Nanobody variants against the UPF0311 protein RS84_02041

The surface that this nanobody covers on the UPF0311 protein RS84_02041 comprises a short helix, the face of the neighbouring β-strands and the loops beside them. It mixes aromatic and aliphatic side chains with charged ones, most of them acidic. Every complex described here is a computed model, and every binding outcome is a prediction drawn from such models rather than a measurement.

Target sequence: MIEPSLEYVFEIRAEIAPDLHIGRGPEEKLSFTPVTGGTVHGPRLSGTVLSGGGDWAVERFGTAQLEARYLIKAADGAVIDILNRGYFRATPEVWSRMEAGEDVPEDDPGLYFRTAPVFQTDAPQHRWLAESQFVGLARDEDGAVCIRVFLLT

Starting nanobody: QVQLQESGGGLVQPGGSLRLSCAASGFTFSEHNMYWVRQAPEKGLEWVSTIDSDGDETYYADSVKGRFTVSRDNAKNTLYLQMNSLKPEDAAQYYCAKRYEESLYSKKLYRGQGTQVTVSS

Predicted complex (target, then binder):
């Protein structure tokens, strides 16, 4: 029986603009957060995040269910598509601390921000992205969402 | 333009009480969650309390639970903080605050000039 094993491969820093409130009703909120640029840095990929994508979030019961879509331009010029689904939640107290400008450690037990990105590319040197499963450990930083991406080996 | 004006601070003995008020203008007060934060000298901002836009849900930092009560009067555009059983560690500049935008990732707050609470030991 194999055990799951993770290898850190790169971090995405997705720069964002203020979200657009779409709404759905009192029990759900739908919003869109534009992605305006950013960087990718790590042992297995370097590049930039292209403007033009975004993150659709549905908030229910204190949890944001995320669906981000955007493009990465690798340092070698190849274009990589990412569909990054995940969950962002906090207890009401942790939420209030973050909104008040406190630093909340990413390992706080009242905070959960995790993703499962899927990549597409036909560039031969990056094809491993389109053949594997990944998890993301995400954090909210000033004007950006940062995702440390791990390959499930 | 958003304006938040805190009042009601002062000097109080340990175990005493104060009631803070915050007059709000320049936005639709009843549509916004409101926050109390505080800052002691040479320390960072500390979250104290949150009240949702219609006043149905309230949240408190562990350090003030059971002693502080947040409330709002949407007809008067006013936020309140009732502080009971005050301790020396509650001494700080108190600010009322609102978020710049109701968003998932935004951290920006508007806050007022604050009101000073001093607790003599």
């Amino acid at each position: 029986m194999i055990e799951p094993s993770l290898e850190y491969v790169f971090e995405i820093r997705a720069e964002i603009a203020p979200d657009l409130h779409i709404g759905r009703g009192p029990e759900e909120k739908l919003s869109f957060t534009p992605v305006t640029g950013g960087t990718v840095h790590g042992p297995r990929l370097s590049g930039t995040v292209l403007s033009g994508g975004g993150d659709w979030a549905v908030e229910r019961f204190g949890t944001a269910q995320l669906e981000a879509r955007y493009l990465i331009k690798a340092a070698d010029g190849a274009v990589i598509d990412i569909l990054n689904r995940g969950y962002f939640r906090a207890t009401p107290e942790v939420w209030s601390r973050m909104e008040a400008g406190e630093d909340v450690p990413e390992d706080d037990p009242g905070l959960y921000f995790r993703t499962a990105p899927v990549f597409q590319t036909d560039a031969p040197q990056h094809r491993w992205l389109a053949e594997s499963q990944f998890v993301g450990l995400a954090r909210d930083e000033d004007g950006a969402v940062c995702i440390r991406v791990f390959l499930l080996t | 333009q958003v304006q938040l004006q805190e009042s009601g601070g002062g000097l109080v003995q340990p175990g005493g009480s104060l009631r803070l008020s915050c007059a709000a203008s320049g936005f639709t007060f009843s549509e916004h969650n409101m926050y109390w934060v505080r800052q002691a000298p040479e320390k960072g901002l500390e979250w104290v309390s949150t009240i949702d836009s219609d006043g149905d849900e309230t949240y408190y930092a562990d350090s003030v639970k059971g002693r502080f009560t947040v409330s709002r009067d949407n007809a008067k555009n006013t936020l309140y903080l009732q502080m009971n059983s005050l301790k020396p560690e509650d001494a700080a500049q108190y600010y009322c605050a609102k978020r710049y935008e109701e968003s998932l990732y935004s951290k920006k707050l508007y806050r007022g000039q604050g009101t000073q609470v001093t607790v003599s030991s």

Residues are numbered sequentially along each chain, without an antibody numbering scheme. Each variant carries one swap and is compared with the incumbent, the best design up to that point.

(1) E102D shortens a CDR3 glutamate that only grazes target Asp19. Predicted binding is essentially unchanged, and the starting design remains the incumbent. The aspartate forms salt bridges with target Arg24 and Lys29 and rests against the latter. These pairs bring no evident gain, perhaps because their attraction is offset by the cost of displacing water from the charges.

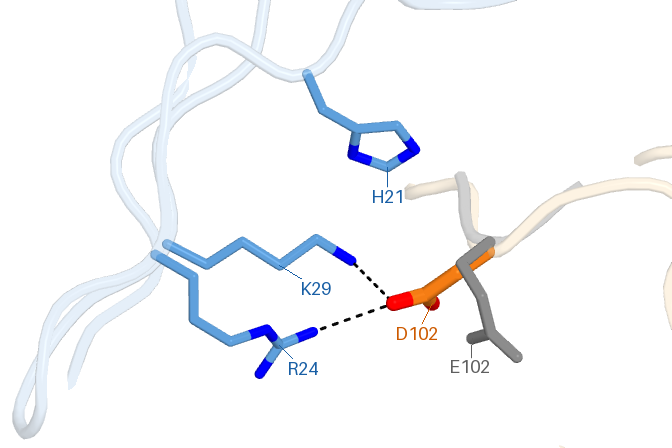
E102D, with the old side chain in gray, the new one in orange and target His21, Arg24 and Lys29 in blue. Each close-up shows one of several predicted models, with close polar atoms joined by dashes; the text goes by what most predictions agree on, which may be fewer bonds.

(2) L104W enlarges the CDR3 leucine that sits against target Ala64, Phe88 and Trp95. The swap sharply reduces predicted binding and is dropped. Tryptophan keeps those partners and also reaches target Ala57, Leu66 and Phe113, but binder Tyr105 loses its packing against target Phe88 and Phe113. The indole probably gains its contacts by crowding its neighbour.

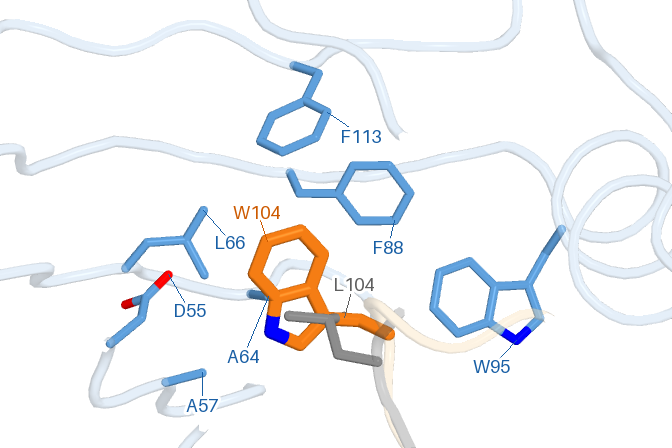
L104W among target Ala57, Ala64, Leu66, Phe88, Trp95 and Phe113.

(3) Y105N replaces a CDR3 tyrosine that hydrogen-bonds to target Asp55 and lies among target Ile16, Thr33, Phe88, Phe113, Asp140 and Val145. Predicted binding is greatly reduced, so tyrosine stays. The asparagine touches target Ile16, Pro18 and Asp19, with hydrogen bonds to Thr33 and the backbone of Ala17 and Asp19. These polar contacts apparently cannot make up for a ring that fills a largely hydrophobic pocket.

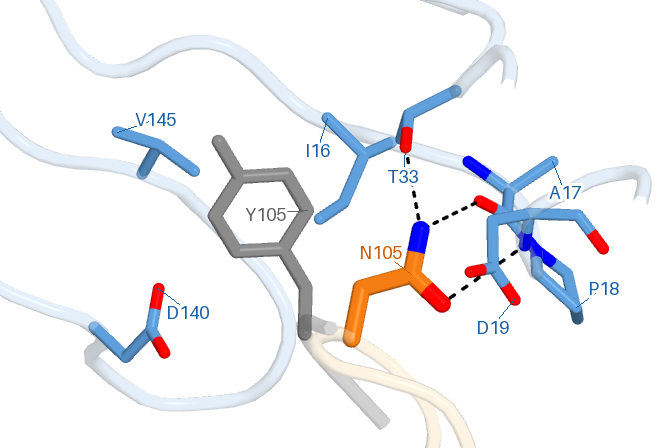
Y105N with target Ile16, Ala17, Pro18, Asp19 and Thr33.

(4) Y59K puts lysine in place of the CDR2 tyrosine resting on target Pro92. With predicted binding reduced, the variant is set aside. Lysine finds no lasting partner, the nanobody shifts, and binder Tyr35 loses its hydrogen bond and packing with target Glu99. A flat ring against the proline may help hold the binder in register along the helix.

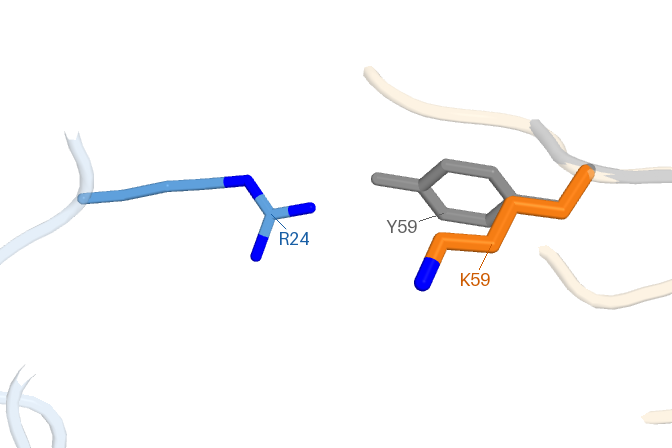
Y59K, with the old binder laid onto the new pose and target Arg24 drawn.

(5) K107N exchanges a CDR3 lysine that lightly brushes target Met98, Glu99 and Asp140. Predicted binding is reduced, and the incumbent stands. Asparagine makes no stable contact, although the backbone of binder Ser106 gains a hydrogen bond to target Asp140. A long, positive side chain seems useful near these acidic residues even when it is loosely engaged.

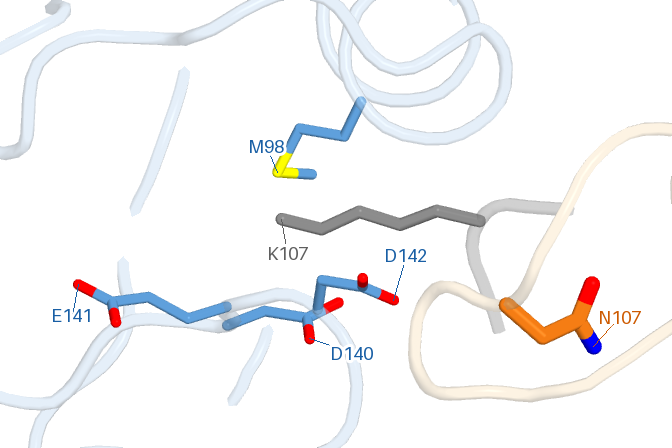
K107N with target Met98, Asp140, Glu141 and Asp142.

(6) L109W introduces an indole where a CDR3 leucine meets target Glu99 and Ala100. The result is a large reduction in predicted binding, and the swap is discarded. Despite its size, tryptophan only skims those residues, which suggests that it cannot settle into the space at the end of the helix.

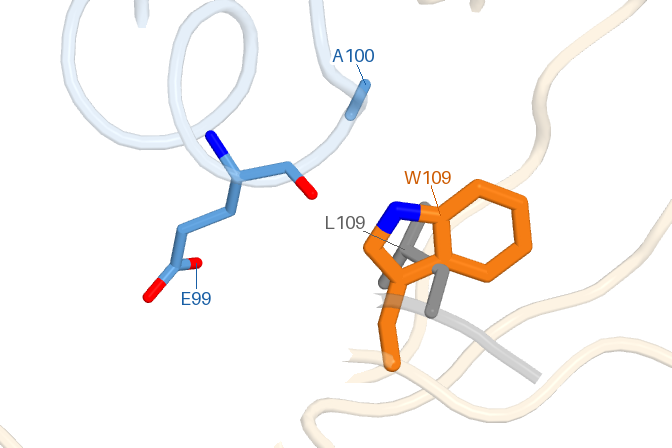
L109W beside target Glu99 and Ala100.

(7) T50Q lengthens the CDR2 residue that hydrogen-bonds to target Ser96. Predicted binding is strongly reduced, and threonine is retained. The variant cannot be placed reliably on the target, so its contacts cannot be interpreted. One possibility is that glutamine is too long for a site where a short hydroxyl side chain already reaches the helix.

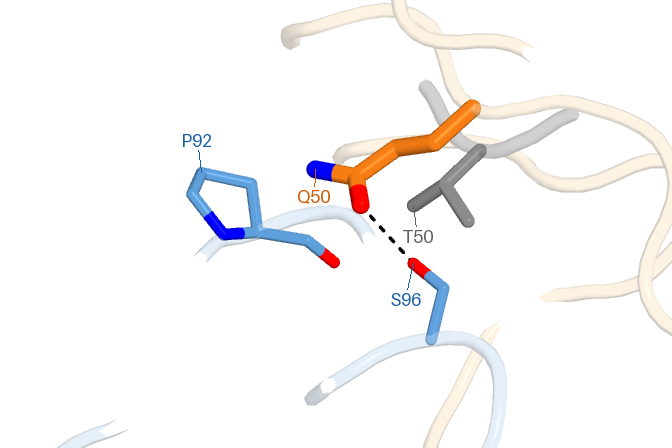
T50Q with target Pro92 and Ser96.

(8) L109V trims the CDR3 leucine lying against target Glu99 and Ala100. Predicted binding is improved, and this variant becomes the incumbent. Valine keeps only the Ala100 contact. Binder Tyr35 now also meets that alanine, and binder Glu101 meets target Pro18, while binder Ser103 loses its hydrogen bond to target Asp19. Taken with the tryptophan result, this suggests that a compact side chain lets the helix seat more closely.

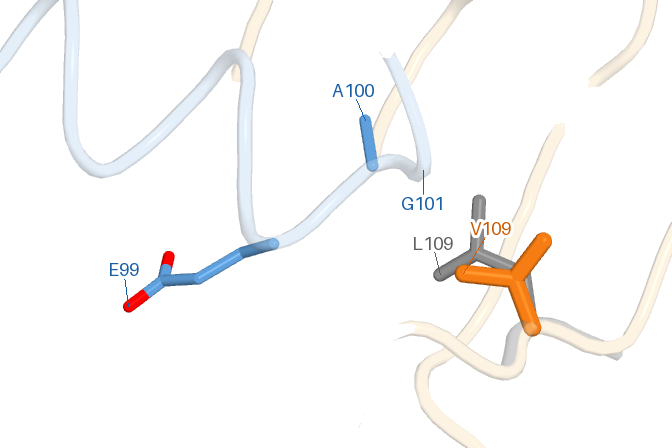
L109V beside target Glu99, Ala100 and Gly101.

(9) Y35A removes the CDR1 phenol that hydrogen-bonds to target Glu99 and lies against both it and Ala100. Predicted binding is much reduced, leaving the incumbent in place. Alanine has no steady contact with the target, and binder Val109 also loses touch with target Ala100. The ring probably supports the packing around it as well as making its own.

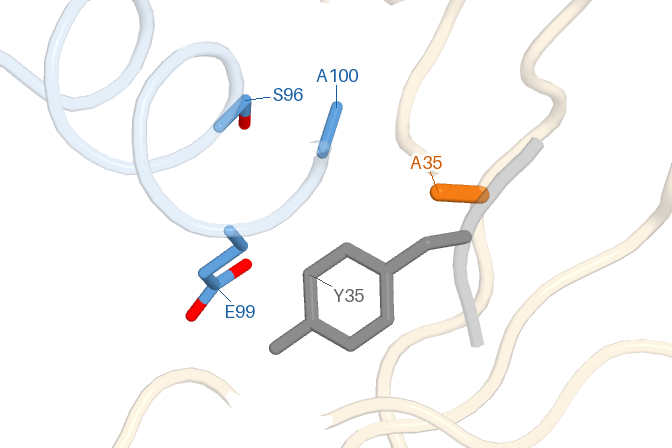
Y35A with target Ser96, Glu99 and Ala100.

(10) E102F places an aromatic ring at a CDR3 position whose backbone, in the incumbent, hydrogen-bonds to target Lys29. This greatly reduces predicted binding and is not kept. Phenylalanine leans on target His21, but the Lys29 bond is gone, and binder Glu101 and Ser103 lose their packing against target Pro18 and Asp19, respectively. Since aspartate is tolerated, this spot near basic target residues seems to suit an acid better than a bulky hydrophobic group.

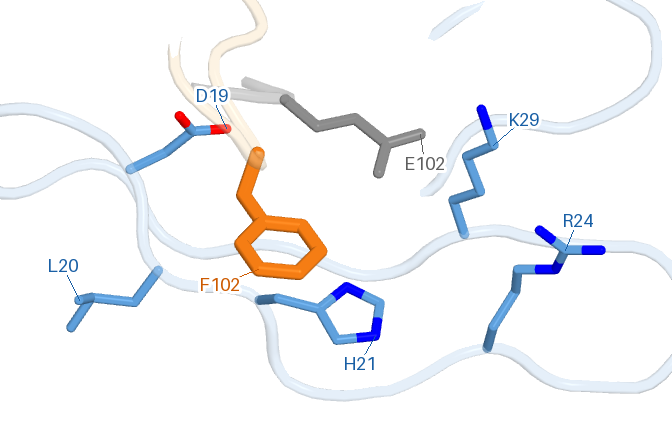
E102F with target Asp19, His21, Arg24 and Lys29.

(11) Y59N substitutes a small amide for the CDR2 ring on target Pro92. Predicted binding is severely reduced, and tyrosine stays. Asparagine holds no contact and the binder moves, separating its Tyr35 from target Glu99 and Ala100. Both lysine and asparagine disturb the pose, which supports a positioning role for the ring.

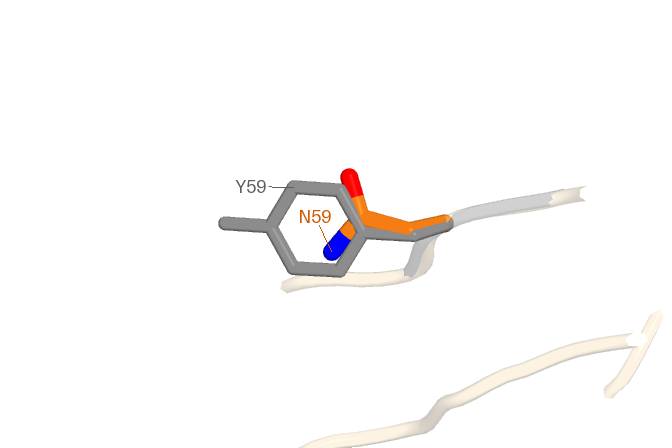
Y59N, with the old binder laid onto the new pose and no target residue near enough to draw.

(12) Y35F deletes only the hydroxyl of the CDR1 tyrosine, which bonds to target Glu99 while the residue packs against Glu99 and Ala100. The variant shows reduced predicted binding and is not carried forward. Phenylalanine preserves the packing without the hydrogen bond. Because the loss is smaller than with alanine, ring and hydroxyl each appear to contribute.

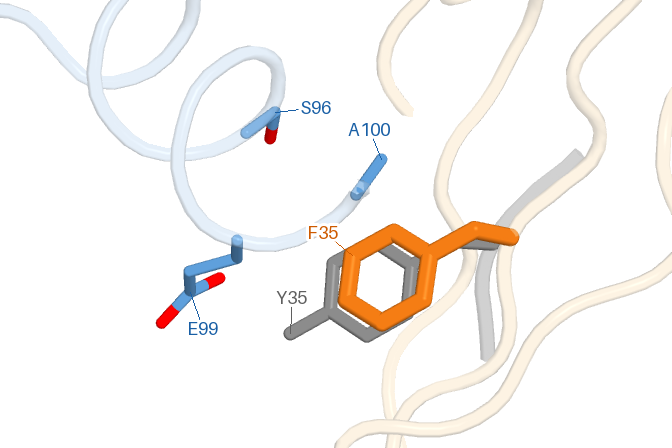
Y35F with target Ser96, Glu99 and Ala100.

(13) K107R changes the CDR3 lysine, which in the incumbent lies on target Met98 and forms a salt bridge with target Asp140. The swap improves predicted binding and joins L109V in the incumbent. Arginine keeps both interactions. Elsewhere, binder Lys65 gains a salt bridge with target Glu93, and binder Tyr105 loses its packing against target Asp140. The broad guanidinium group may pair with the carboxylate more readily, though the local contacts alone do not explain the gain.

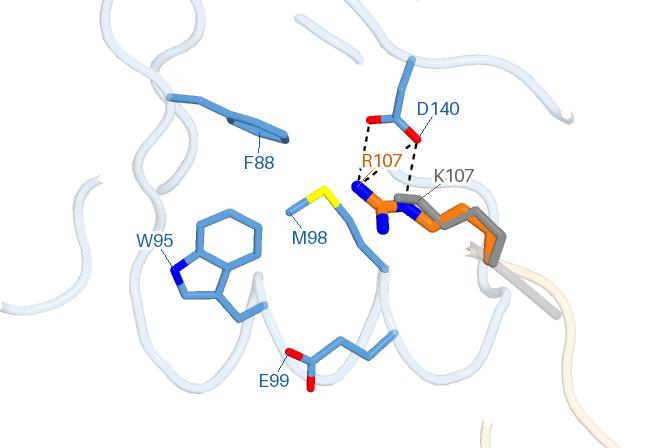
K107R among target Trp95, Met98, Glu99 and Asp140.

(14) E101D shortens a CDR3 glutamate that touches target Pro18 and sits close to the like charge of target Asp19. Predicted binding is improved, and the incumbent takes on this swap too. Aspartate scarcely reaches Pro18, but binder Ser103 now hydrogen-bonds to the backbone of target Asp19, and the backbone of binder Leu104 bonds to the same residue. The shorter acid probably eases repulsion and lets CDR3 settle against the target loop.

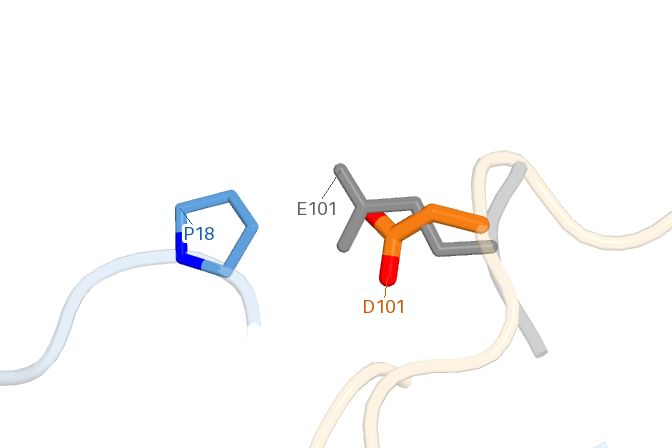
E101D beside target Pro18.

(15) R107K restores lysine, now alongside binder Asp101, where arginine contacts target Met98 and pairs with target Asp140. Predicted binding is reduced, so arginine is kept. Lysine lies along target Trp95, Met98 and Glu99 without the salt bridge. Binder Leu104 loses its packing against target Trp95 and its backbone bond to target Asp19, and new polar contacts elsewhere in CDR3 do not appear to compensate. Arginine is thus favored in both backgrounds, perhaps because it reaches Asp140 more consistently.

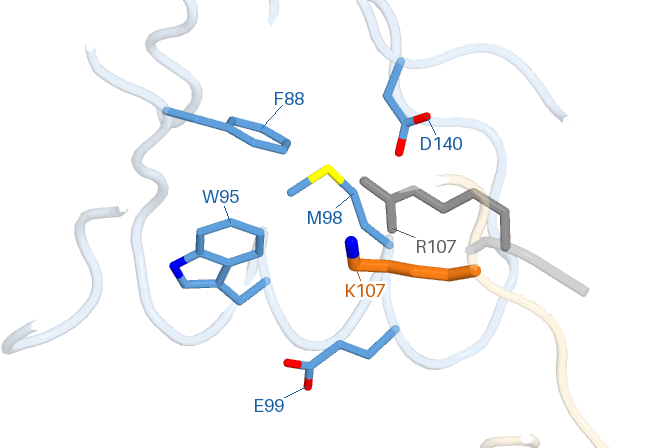
R107K among target Trp95, Met98, Glu99 and Asp140.

(16) Y105N is applied to the current incumbent, whose tyrosine still bonds to target Asp55 within the pocket that includes target Ile16, Phe88, Phe113 and Val145. Once again predicted binding is greatly reduced, and the swap is rejected. Asparagine touches target Ile16 and Asp19 and bonds to the backbone of Ala17 and Asp19, while binder Leu104 loses contact with target Ala64. The other CDR3 swaps do not seem to lessen the need for the ring.

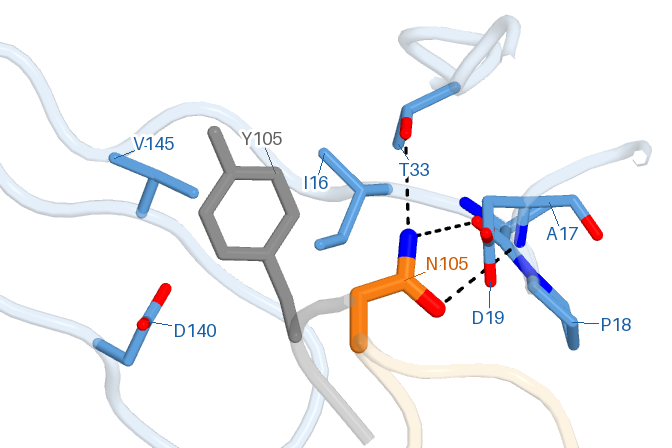
Y105N with target Ile16, Ala17, Asp19, Thr33 and Val145.

(17) S103N enlarges the CDR3 serine that rests against target Asp19 and hydrogen-bonds to its backbone. A reduction in predicted binding follows, and serine is retained. Asparagine makes the same kinds of contact, so these do not explain the result. The larger amide may simply fit the loop less comfortably.

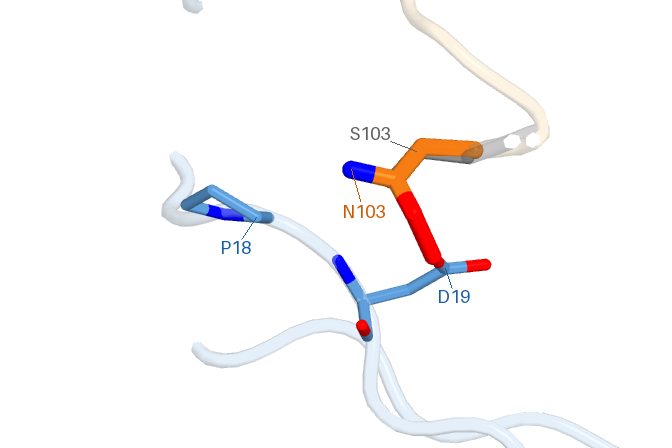
S103N beside target Pro18 and Asp19.

The best design of the series is E101D/K107R/L109V. Its predicted binding is greatly improved over that of the starting nanobody, and its interface is modelled with confidence.

Final nanobody: QVQLQESGGGLVQPGGSLRLSCAASGFTFSEHNMYWVRQAPEKGLEWVSTIDSDGDETYYADSVKGRFTVSRDNAKNTLYLQMNSLKPEDAAQYYCAKRYDESLYSRKVYRGQGTQVTVSS

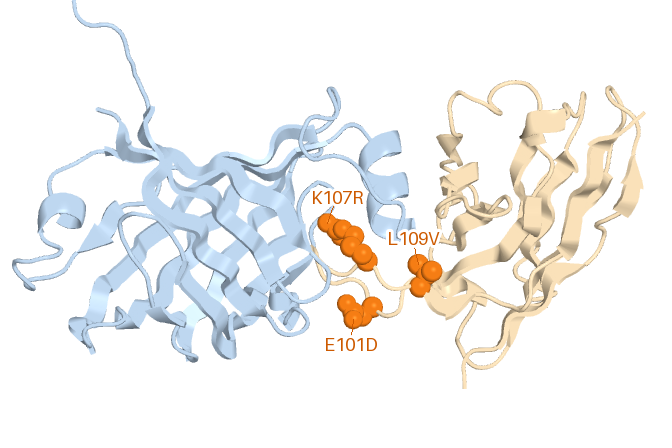
The whole final complex, with the target in pale blue, the binder in pale orange and the side chains of E101D/K107R/L109V as orange spheres.

On the target's strands, the predictions favor a hydrophobic anchor made of binder Leu104 and Tyr105. Both lie against target Phe88, and the tyrosine adds a hydrogen bond to target Asp55. Along the helix, they favor binder Tyr35, with both ring and hydroxyl, at target Glu99, binder Tyr59 on target Pro92, a short polar Thr50 at target Ser96 and a compact Val109 at target Ala100. Binder Trp47 also spreads across this helix, and binder Arg99 pairs with target Glu99, although no variant tests either.

Around these anchors, the models prefer arginine at binder position 107, spanning target Met98 and Asp140, and the short binder residues Asp101 and Ser103 near target Asp19. Either acid appears acceptable at binder position 102. The changes they disfavor in the binder are bulky aromatics at 102, 104 and 109, larger amides at 50 and 103, loss of the long basic side chain at 107, and removal of the ring at 35, 59 or 105. On this surface, predicted binding appears to depend more on side chains that fit without disturbing their neighbours than on additional contacts.